The surface this nanobody covers is mostly helix, with a greasy patch of leucine and aromatic side chains bordered by glutamates. It belongs to a DUF4911 domain-containing protein from a Deltaproteobacteria bacterium. All structures and binding effects here are computed estimates, untested by experiment.

The target: MRETVTVHVRIPRREIAYFNFLLESYEGLASVSTLDPKEGVLELQVPPELMGELEAFLSGLREEIPLELLEVEPPQAP

The starting nanobody: DVQLQASGGGSVQAGGSLRLSCVASQNISSLLPVGWYRQVPGSQRERVALIARRKTKIAGSVEGRFTISRDNAKNSIYLQMNNLKPEDSAVYYCRALKSGAYWGQGTQVTVSS

Numbering runs sequentially along each chain, with no antibody scheme. Mutations are always in the binder, and the residues it touches are the target's. Each trial modifies the best design so far, the incumbent, and is compared with it.

Are glycine in place of Pro33, phenylalanine in place of Leu97 and alanine in place of Gly100 likely to strengthen binding? Pro33 in CDR1 and Leu97 in CDR3 both rest on the target's Leu22 and Tyr26, Leu97 also meets Phe57 and Gly60, and Gly100 grazes Gly60 and Glu63. No, they probably weaken it. No reliable pose emerges, so the contacts cannot single out a culprit.

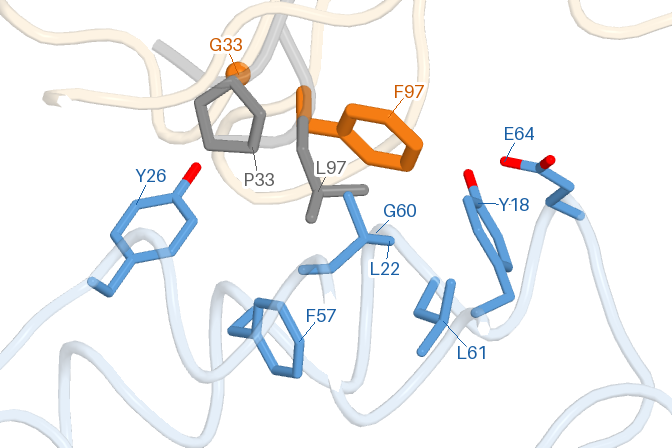
Phenylalanine at 97 and glycine at 33 near target Leu22 and Tyr26, with old side chains gray, new ones orange and target residues blue. Here and below, any dashes link polar atoms that lie close in one sampled model; some don't hold up in repeat predictions, and the text doesn't count them.

CDR3's Arg95 pairs with the target's Glu64 and hydrogen-bonds to the Gly60 backbone, while Ala101 leans on Glu63. Do alanine in place of Arg95, asparagine in place of Leu97 and asparagine in place of Ala101 improve binding, or are they a liability? They're a predicted liability. The placement becomes uncertain, plausibly because a salt bridge and hydrophobic packing are given up together.

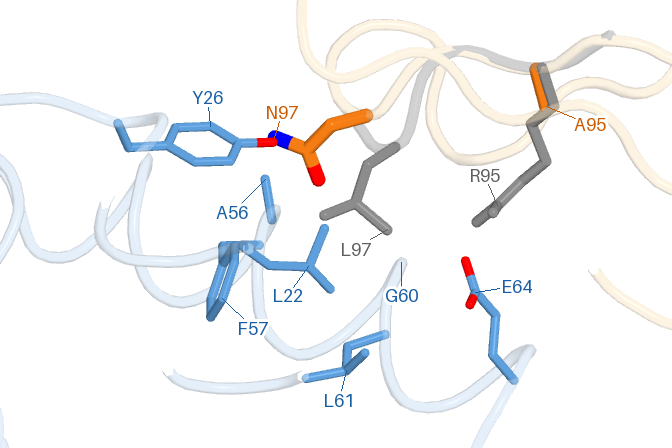
Asparagine at 97 and alanine at 95, overlaid on the earlier pose near target Tyr26 and Glu64.

Tighter or looser binding with isoleucine in place of Leu50, which touches Phe21 and Leu22 from CDR2, and serine in place of Ala101, beside Glu63? Tighter, by prediction, and this becomes the incumbent. Ile50 keeps only Phe21, but Ser101 hydrogen-bonds to Glu63. Arg95 now pairs with Glu63 too, and framework Tyr37 bonds to the target's Tyr18. A small hydroxyl seems to suit this acidic edge, though either mutation could be responsible.

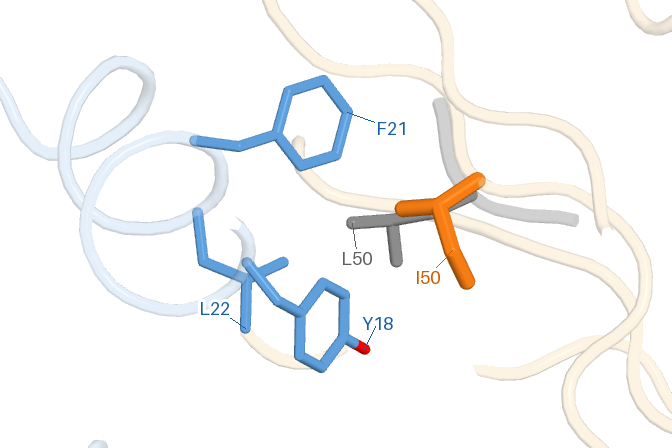
Isoleucine at 50 with target Tyr18, Phe21 and Leu22.

Arg54 has no stable partner, while Leu97 now sits on Leu22 and makes a backbone hydrogen bond to Tyr26. Are lysine in place of Arg54 and glycine in place of Leu97 positive, negative or null for affinity? Negative, most likely. Neither new residue holds a contact, and Arg95 loses Glu63. Stripping the side chain from 97 probably leaves the greasy patch uncovered.

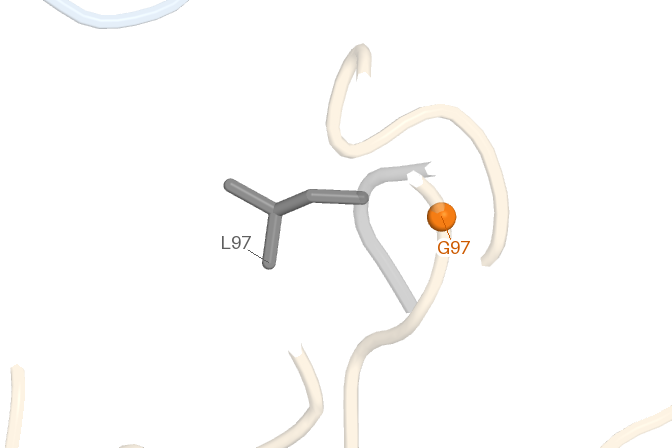
Glycine at 97, with the old binder overlaid on the new pose and no target residue near enough to draw.

In CDR2, Arg53 forms a salt bridge with Glu27 and packs against it, and Lys55 lies on Phe21. Are lysine in place of Arg53 and methionine in place of Lys55 likely to strengthen binding? No, they probably weaken it. Met55 still meets Phe21, and Lys53 keeps the bridge without the packing. That loss may matter, as may removing a positive charge near the target's glutamates.

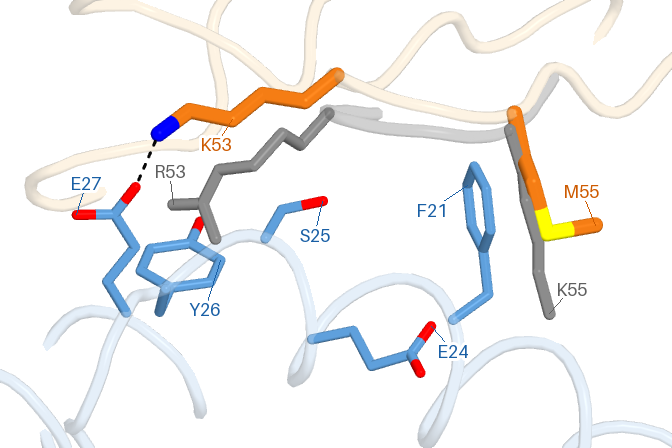
Lysine at 53 and methionine at 55 near target Phe21, Glu24 and Glu27.

Do histidine in place of Arg53, the partner of Glu27, and glycine in place of Leu97, which covers Leu22, help or hurt? They are predicted to hurt badly, and the model cannot settle on a pose. Histidine is shorter and mostly uncharged, so this pair probably sacrifices a salt bridge as well as packing.

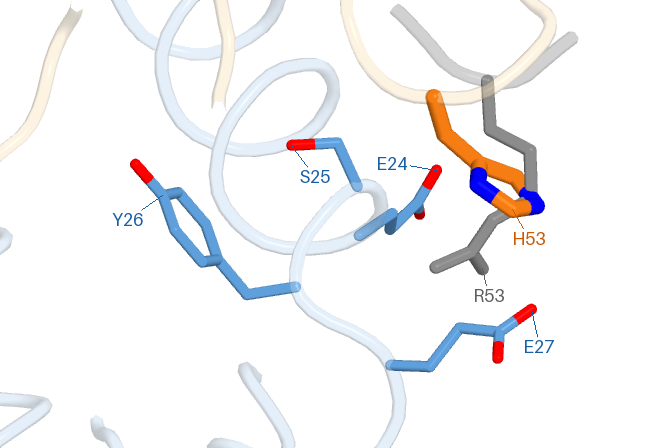
Histidine at 53 beside target Glu24 through Glu27.

Ser99 only brushes Tyr26 and Ala56, while Ser101 bonds to Glu63. Tighter or looser with leucine in place of Ser99 and tyrosine in place of Ser101? Much looser, the model suggests, with no dependable pose. Two bulky side chains may crowd CDR3 against the helix.

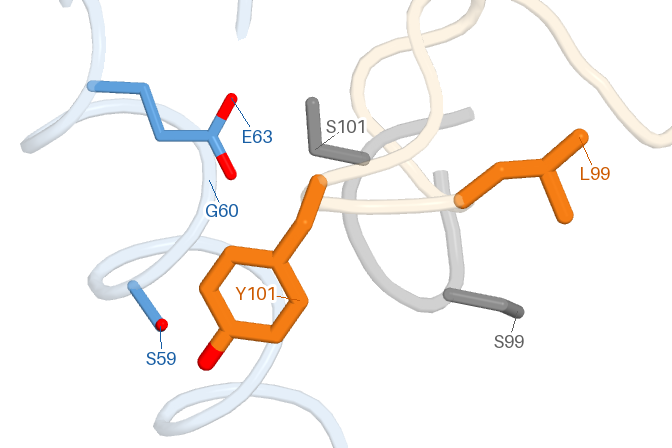
Tyrosine at 101 and leucine at 99, overlaid on the earlier pose near target Ser59, Gly60 and Glu63.

How do valine in place of Thr56, which skims Phe21, and asparagine in place of Arg95, which holds Gly60, Glu63 and Glu64, rate for affinity? Strongly negative, most likely. No convincing complex forms. Asparagine has neither the charge nor the reach to bridge two glutamates, making it the likelier cause.

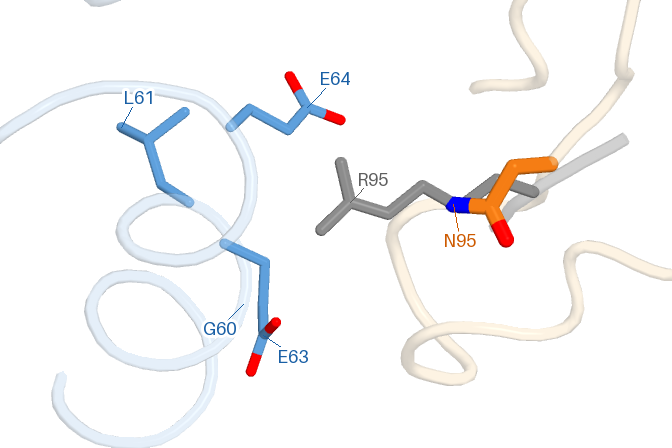
Asparagine at 95 with target Gly60, Glu63 and Glu64.

Leu32 in CDR1 hardly reaches Ser25, and Leu97 still contacts Leu22 and Tyr26. Are lysine in place of Leu32 and phenylalanine in place of Leu97 likely to strengthen binding? Yes, likely, and both are carried forward. Lys32 lies against Tyr26 and Phe97 against Gly60, though Lys55 leaves Phe21. Glycine's lack of a side chain may offer the ring a flat landing. Phe97 also appeared in the unsuccessful first trial, so context evidently matters.

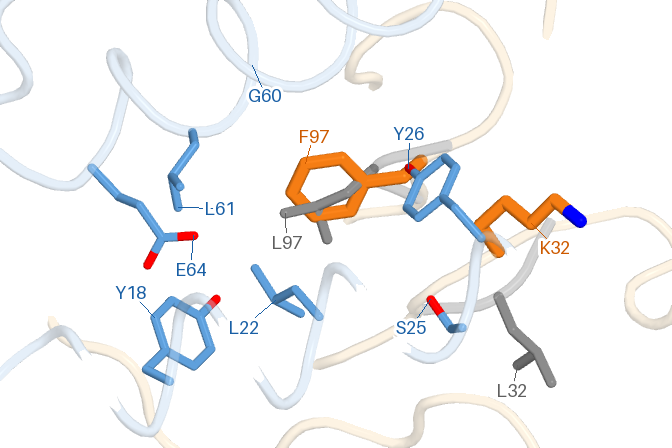
Phenylalanine at 97 and lysine at 32 near target Ser25, Tyr26 and Gly60.

Do leucine in place of Arg95, with its two salt bridges, and tyrosine in place of Phe97, on Gly60, improve binding, or are they a liability? They're a severe liability in the model, which finds no trustworthy pose. Leucine offers the glutamates nothing to pair with, which may explain much of the drop.

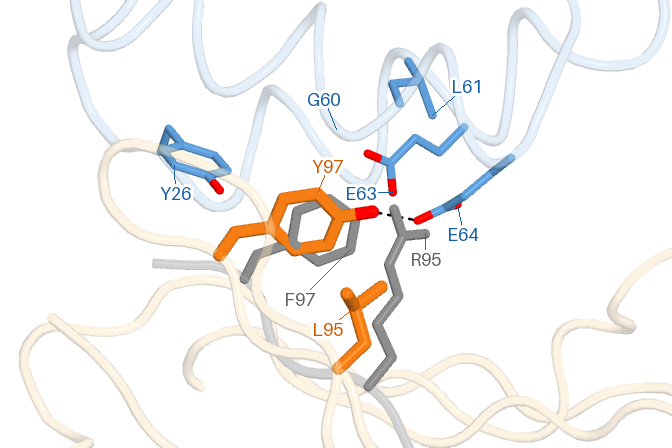
Tyrosine at 97 and leucine at 95 near target Gly60, Glu63 and Glu64.

Pro33 touches Leu22 and Tyr26, and CDR2's Ala52 touches Phe21. Tighter or looser with valine in place of Pro33 and arginine in place of Ala52? Looser, as modelled. Val33 retains only Leu22, while Arg52 pairs with Glu24 and bonds to the Phe21 backbone. Phe97 shifts from Gly60 to Leu22, and Arg53 loses its contact with Ser25. With attractive new contacts offsetting these losses, the decline has no clear explanation.

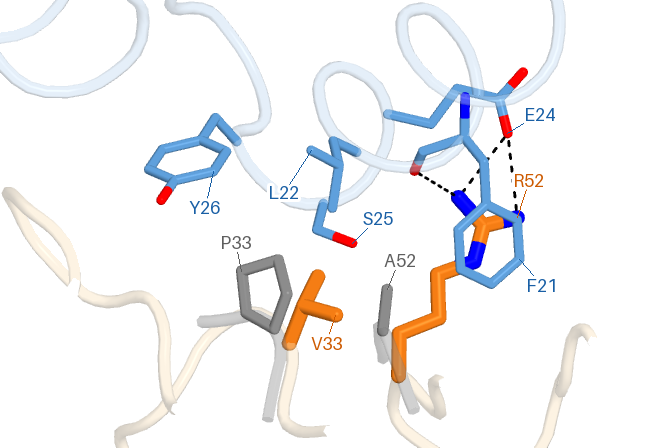
Arginine at 52 and valine at 33 near target Phe21, Leu22 and Glu24.

Phe97 and Ser101 both rest on Gly60, with the serine also bonded to Glu63. Are serine in place of Phe97 and glycine in place of Ser101 positive, negative or null? Very negative, most likely. Ser97 just grazes Tyr26, and Gly101 scarcely meets Glu63. Shrinking both apparently costs CDR3 its packing and a hydrogen bond.

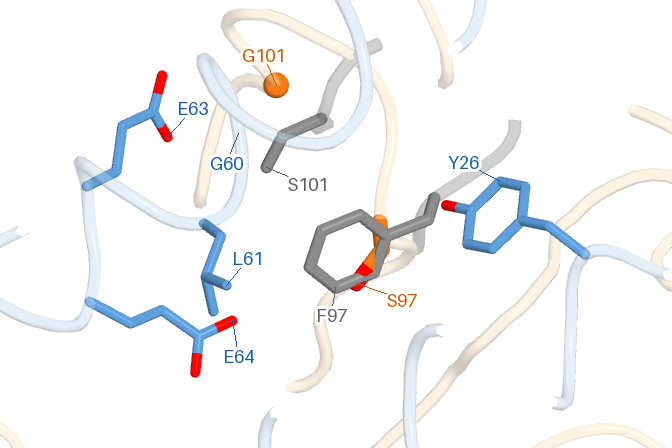
Serine at 97 and glycine at 101 near target Tyr26, Gly60 and Glu63.

Are isoleucine in place of Ala52, against Phe21, and tyrosine in place of Arg95, against Glu63 and Glu64, likely to strengthen binding? No, they probably weaken it greatly, and the pose is unresolved. Tyrosine can donate a hydrogen bond but cannot supply the charge this site seems to need.

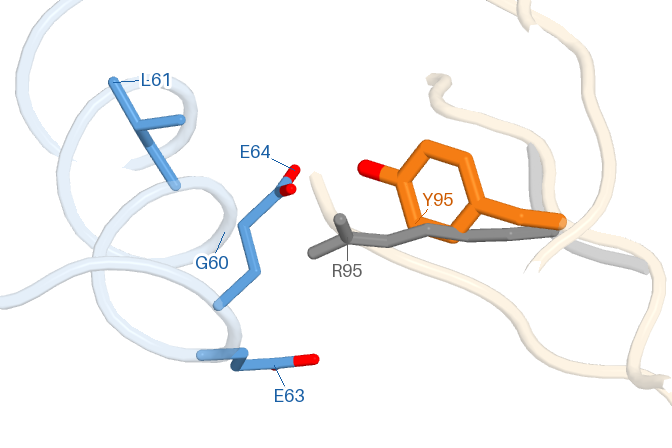
Tyrosine at 95, overlaid on the earlier pose near target Glu63 and Glu64.

Arg53 contacts Ser25 and Glu27, and Ser101 contacts Gly60 and Glu63. Do lysine in place of Arg53 and phenylalanine in place of Ser101 help or hurt? They are expected to hurt. Lys53 keeps only the Glu27 bridge. Phe101 packs against Phe57, Gly60 and Leu61, but the Glu63 bond disappears and Phe97 leaves Gly60. The two rings may compete for space.

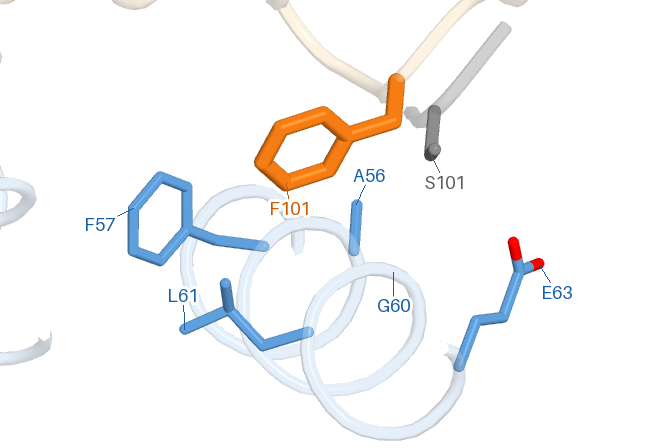
Phenylalanine at 101 with target Phe57, Gly60, Leu61 and Glu63.

Pro33 sits on Leu22 and Tyr26, Ile58 has no regular partner, and Lys98 brushes Tyr26. Tighter or looser with alanine in place of Pro33, tyrosine in place of Ile58 and leucine in place of Lys98? Tighter, by prediction, and all three join the incumbent. Ala33 only skims Leu22 and Tyr58 makes no lasting contact, but Leu98 and Lys32 gain backbone hydrogen bonds to Tyr26 and Ser25, respectively. Phe97 moves from Gly60 to Leu22, and Lys55 regains Phe21. The binder may be seating better against the target's loop, though no single mutation can take the credit.

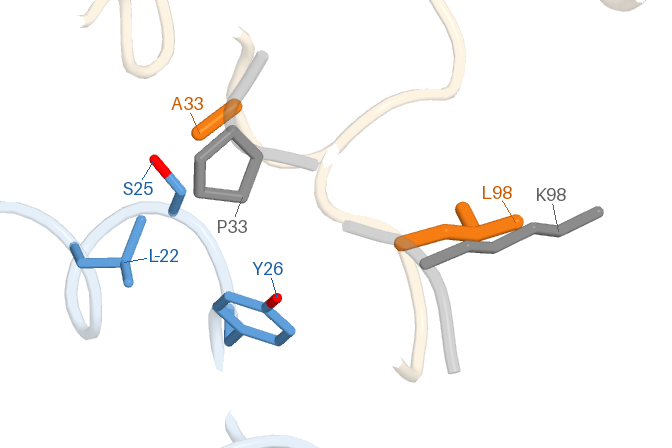
Alanine at 33 and leucine at 98 near target Leu22, Ser25 and Tyr26.

How do isoleucine in place of Thr56, which grazes Phe21, and histidine in place of Lys57, which packs against it, rate for affinity? Null, most likely, so the incumbent stays. Ile56 remains marginal and His57 adds Tyr18, while Arg53 loses its contacts with Ser25 and the Glu24 backbone. Gains and losses may simply cancel.

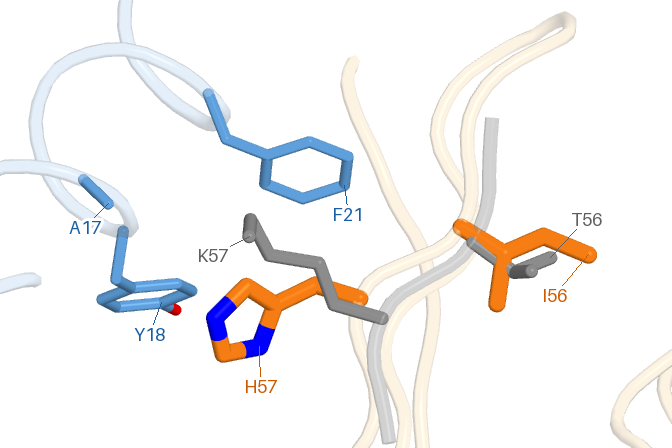
Histidine at 57 and isoleucine at 56 near target Ala17, Tyr18 and Phe21.

Are asparagine in place of Arg95 and asparagine in place of Ser101, two residues that share Glu63 as a partner, likely to strengthen binding? No, they probably weaken it sharply. Asn95 makes no sustained contact, and Asn101 turns to the Gly60 backbone. That hydrogen bond seems a poor substitute for gripping the glutamates.

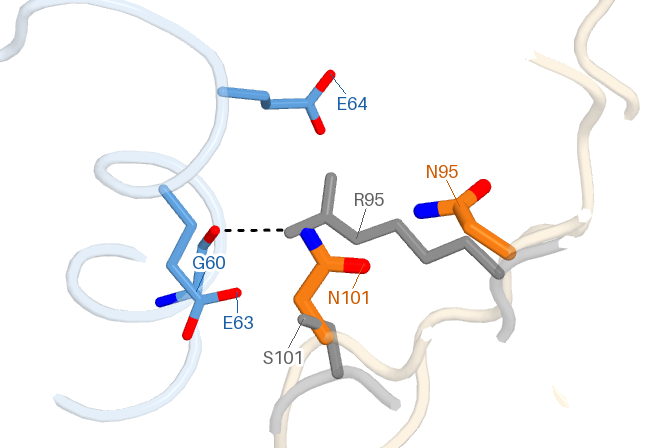
Asparagines at 101 and 95 with target Gly60, Glu63 and Glu64.

Arg53 engages the Glu24 backbone, Ser25 and Glu27, while Phe97 rests on Leu22. Do lysine in place of Arg53 and tyrosine in place of Phe97 improve binding, or are they a liability? They're a predicted liability. Lys53 keeps the salt bridge and touches Glu24 and Ser25, while Tyr97 adds Tyr26, Gly60 and a hydrogen bond to Glu64. These contacts do not account for the decline, although burying a hydroxyl could carry a cost.

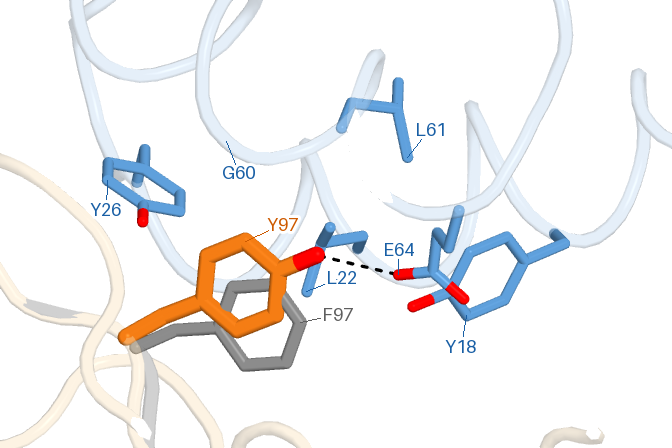
Tyrosine at 97 among target Leu22, Tyr26, Gly60 and Glu64.

The best design overall therefore carries Lys32, Ala33, Ile50, Tyr58, Phe97, Leu98 and Ser101. It is predicted to bind far better than the start, with moderate confidence in its interface.

Its sequence: DVQLQASGGGSVQAGGSLRLSCVASQNISSLKAVGWYRQVPGSQRERVAIIARRKTKYAGSVEGRFTISRDNAKNSIYLQMNNLKPEDSAVYYCRAFLSGSYWGQGTQVTVSS

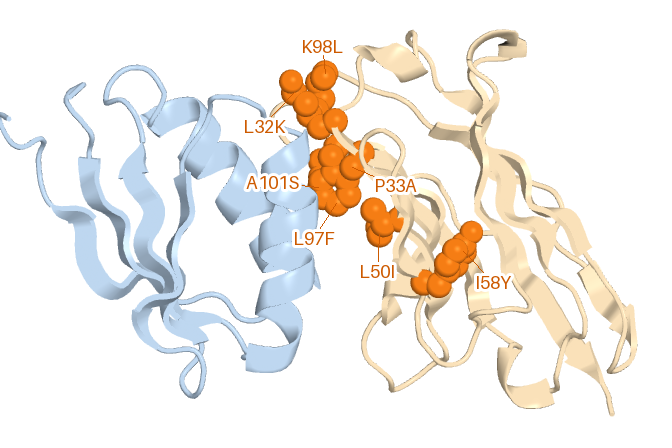
The final complex, with the target pale blue, the binder pale orange and side chains that differ from the start as orange spheres.

The predictions favor a binder that covers the greasy patch and meets the surrounding glutamates with positive charge. Arg95 is the clearest case: it bridges the target's Glu63 and Glu64, and every variant replacing it fares worse, albeit always alongside other mutations. A small hydroxyl at 101 supports it at Glu63. Arg53 serves Glu27 and Lys55 serves Glu24, while the unmutated framework residues Tyr37, Arg47 and Trp103 contribute bonds across Glu15, Tyr18, Glu63 and Glu64.

On the patch, the models favor a sizeable hydrophobic residue at 97 against Leu22, with Ile50, Ala52, Lys55 and Lys57 gathered around the target's Phe21. Backbone hydrogen bonds tie binder positions 32 and 98 to Ser25 and Tyr26. They argue against neutralizing 95, putting small or polar residues at 97, placing rings at 101 or giving up arginine at 53, even for lysine. Extra contacts alone are no guarantee of better predicted binding.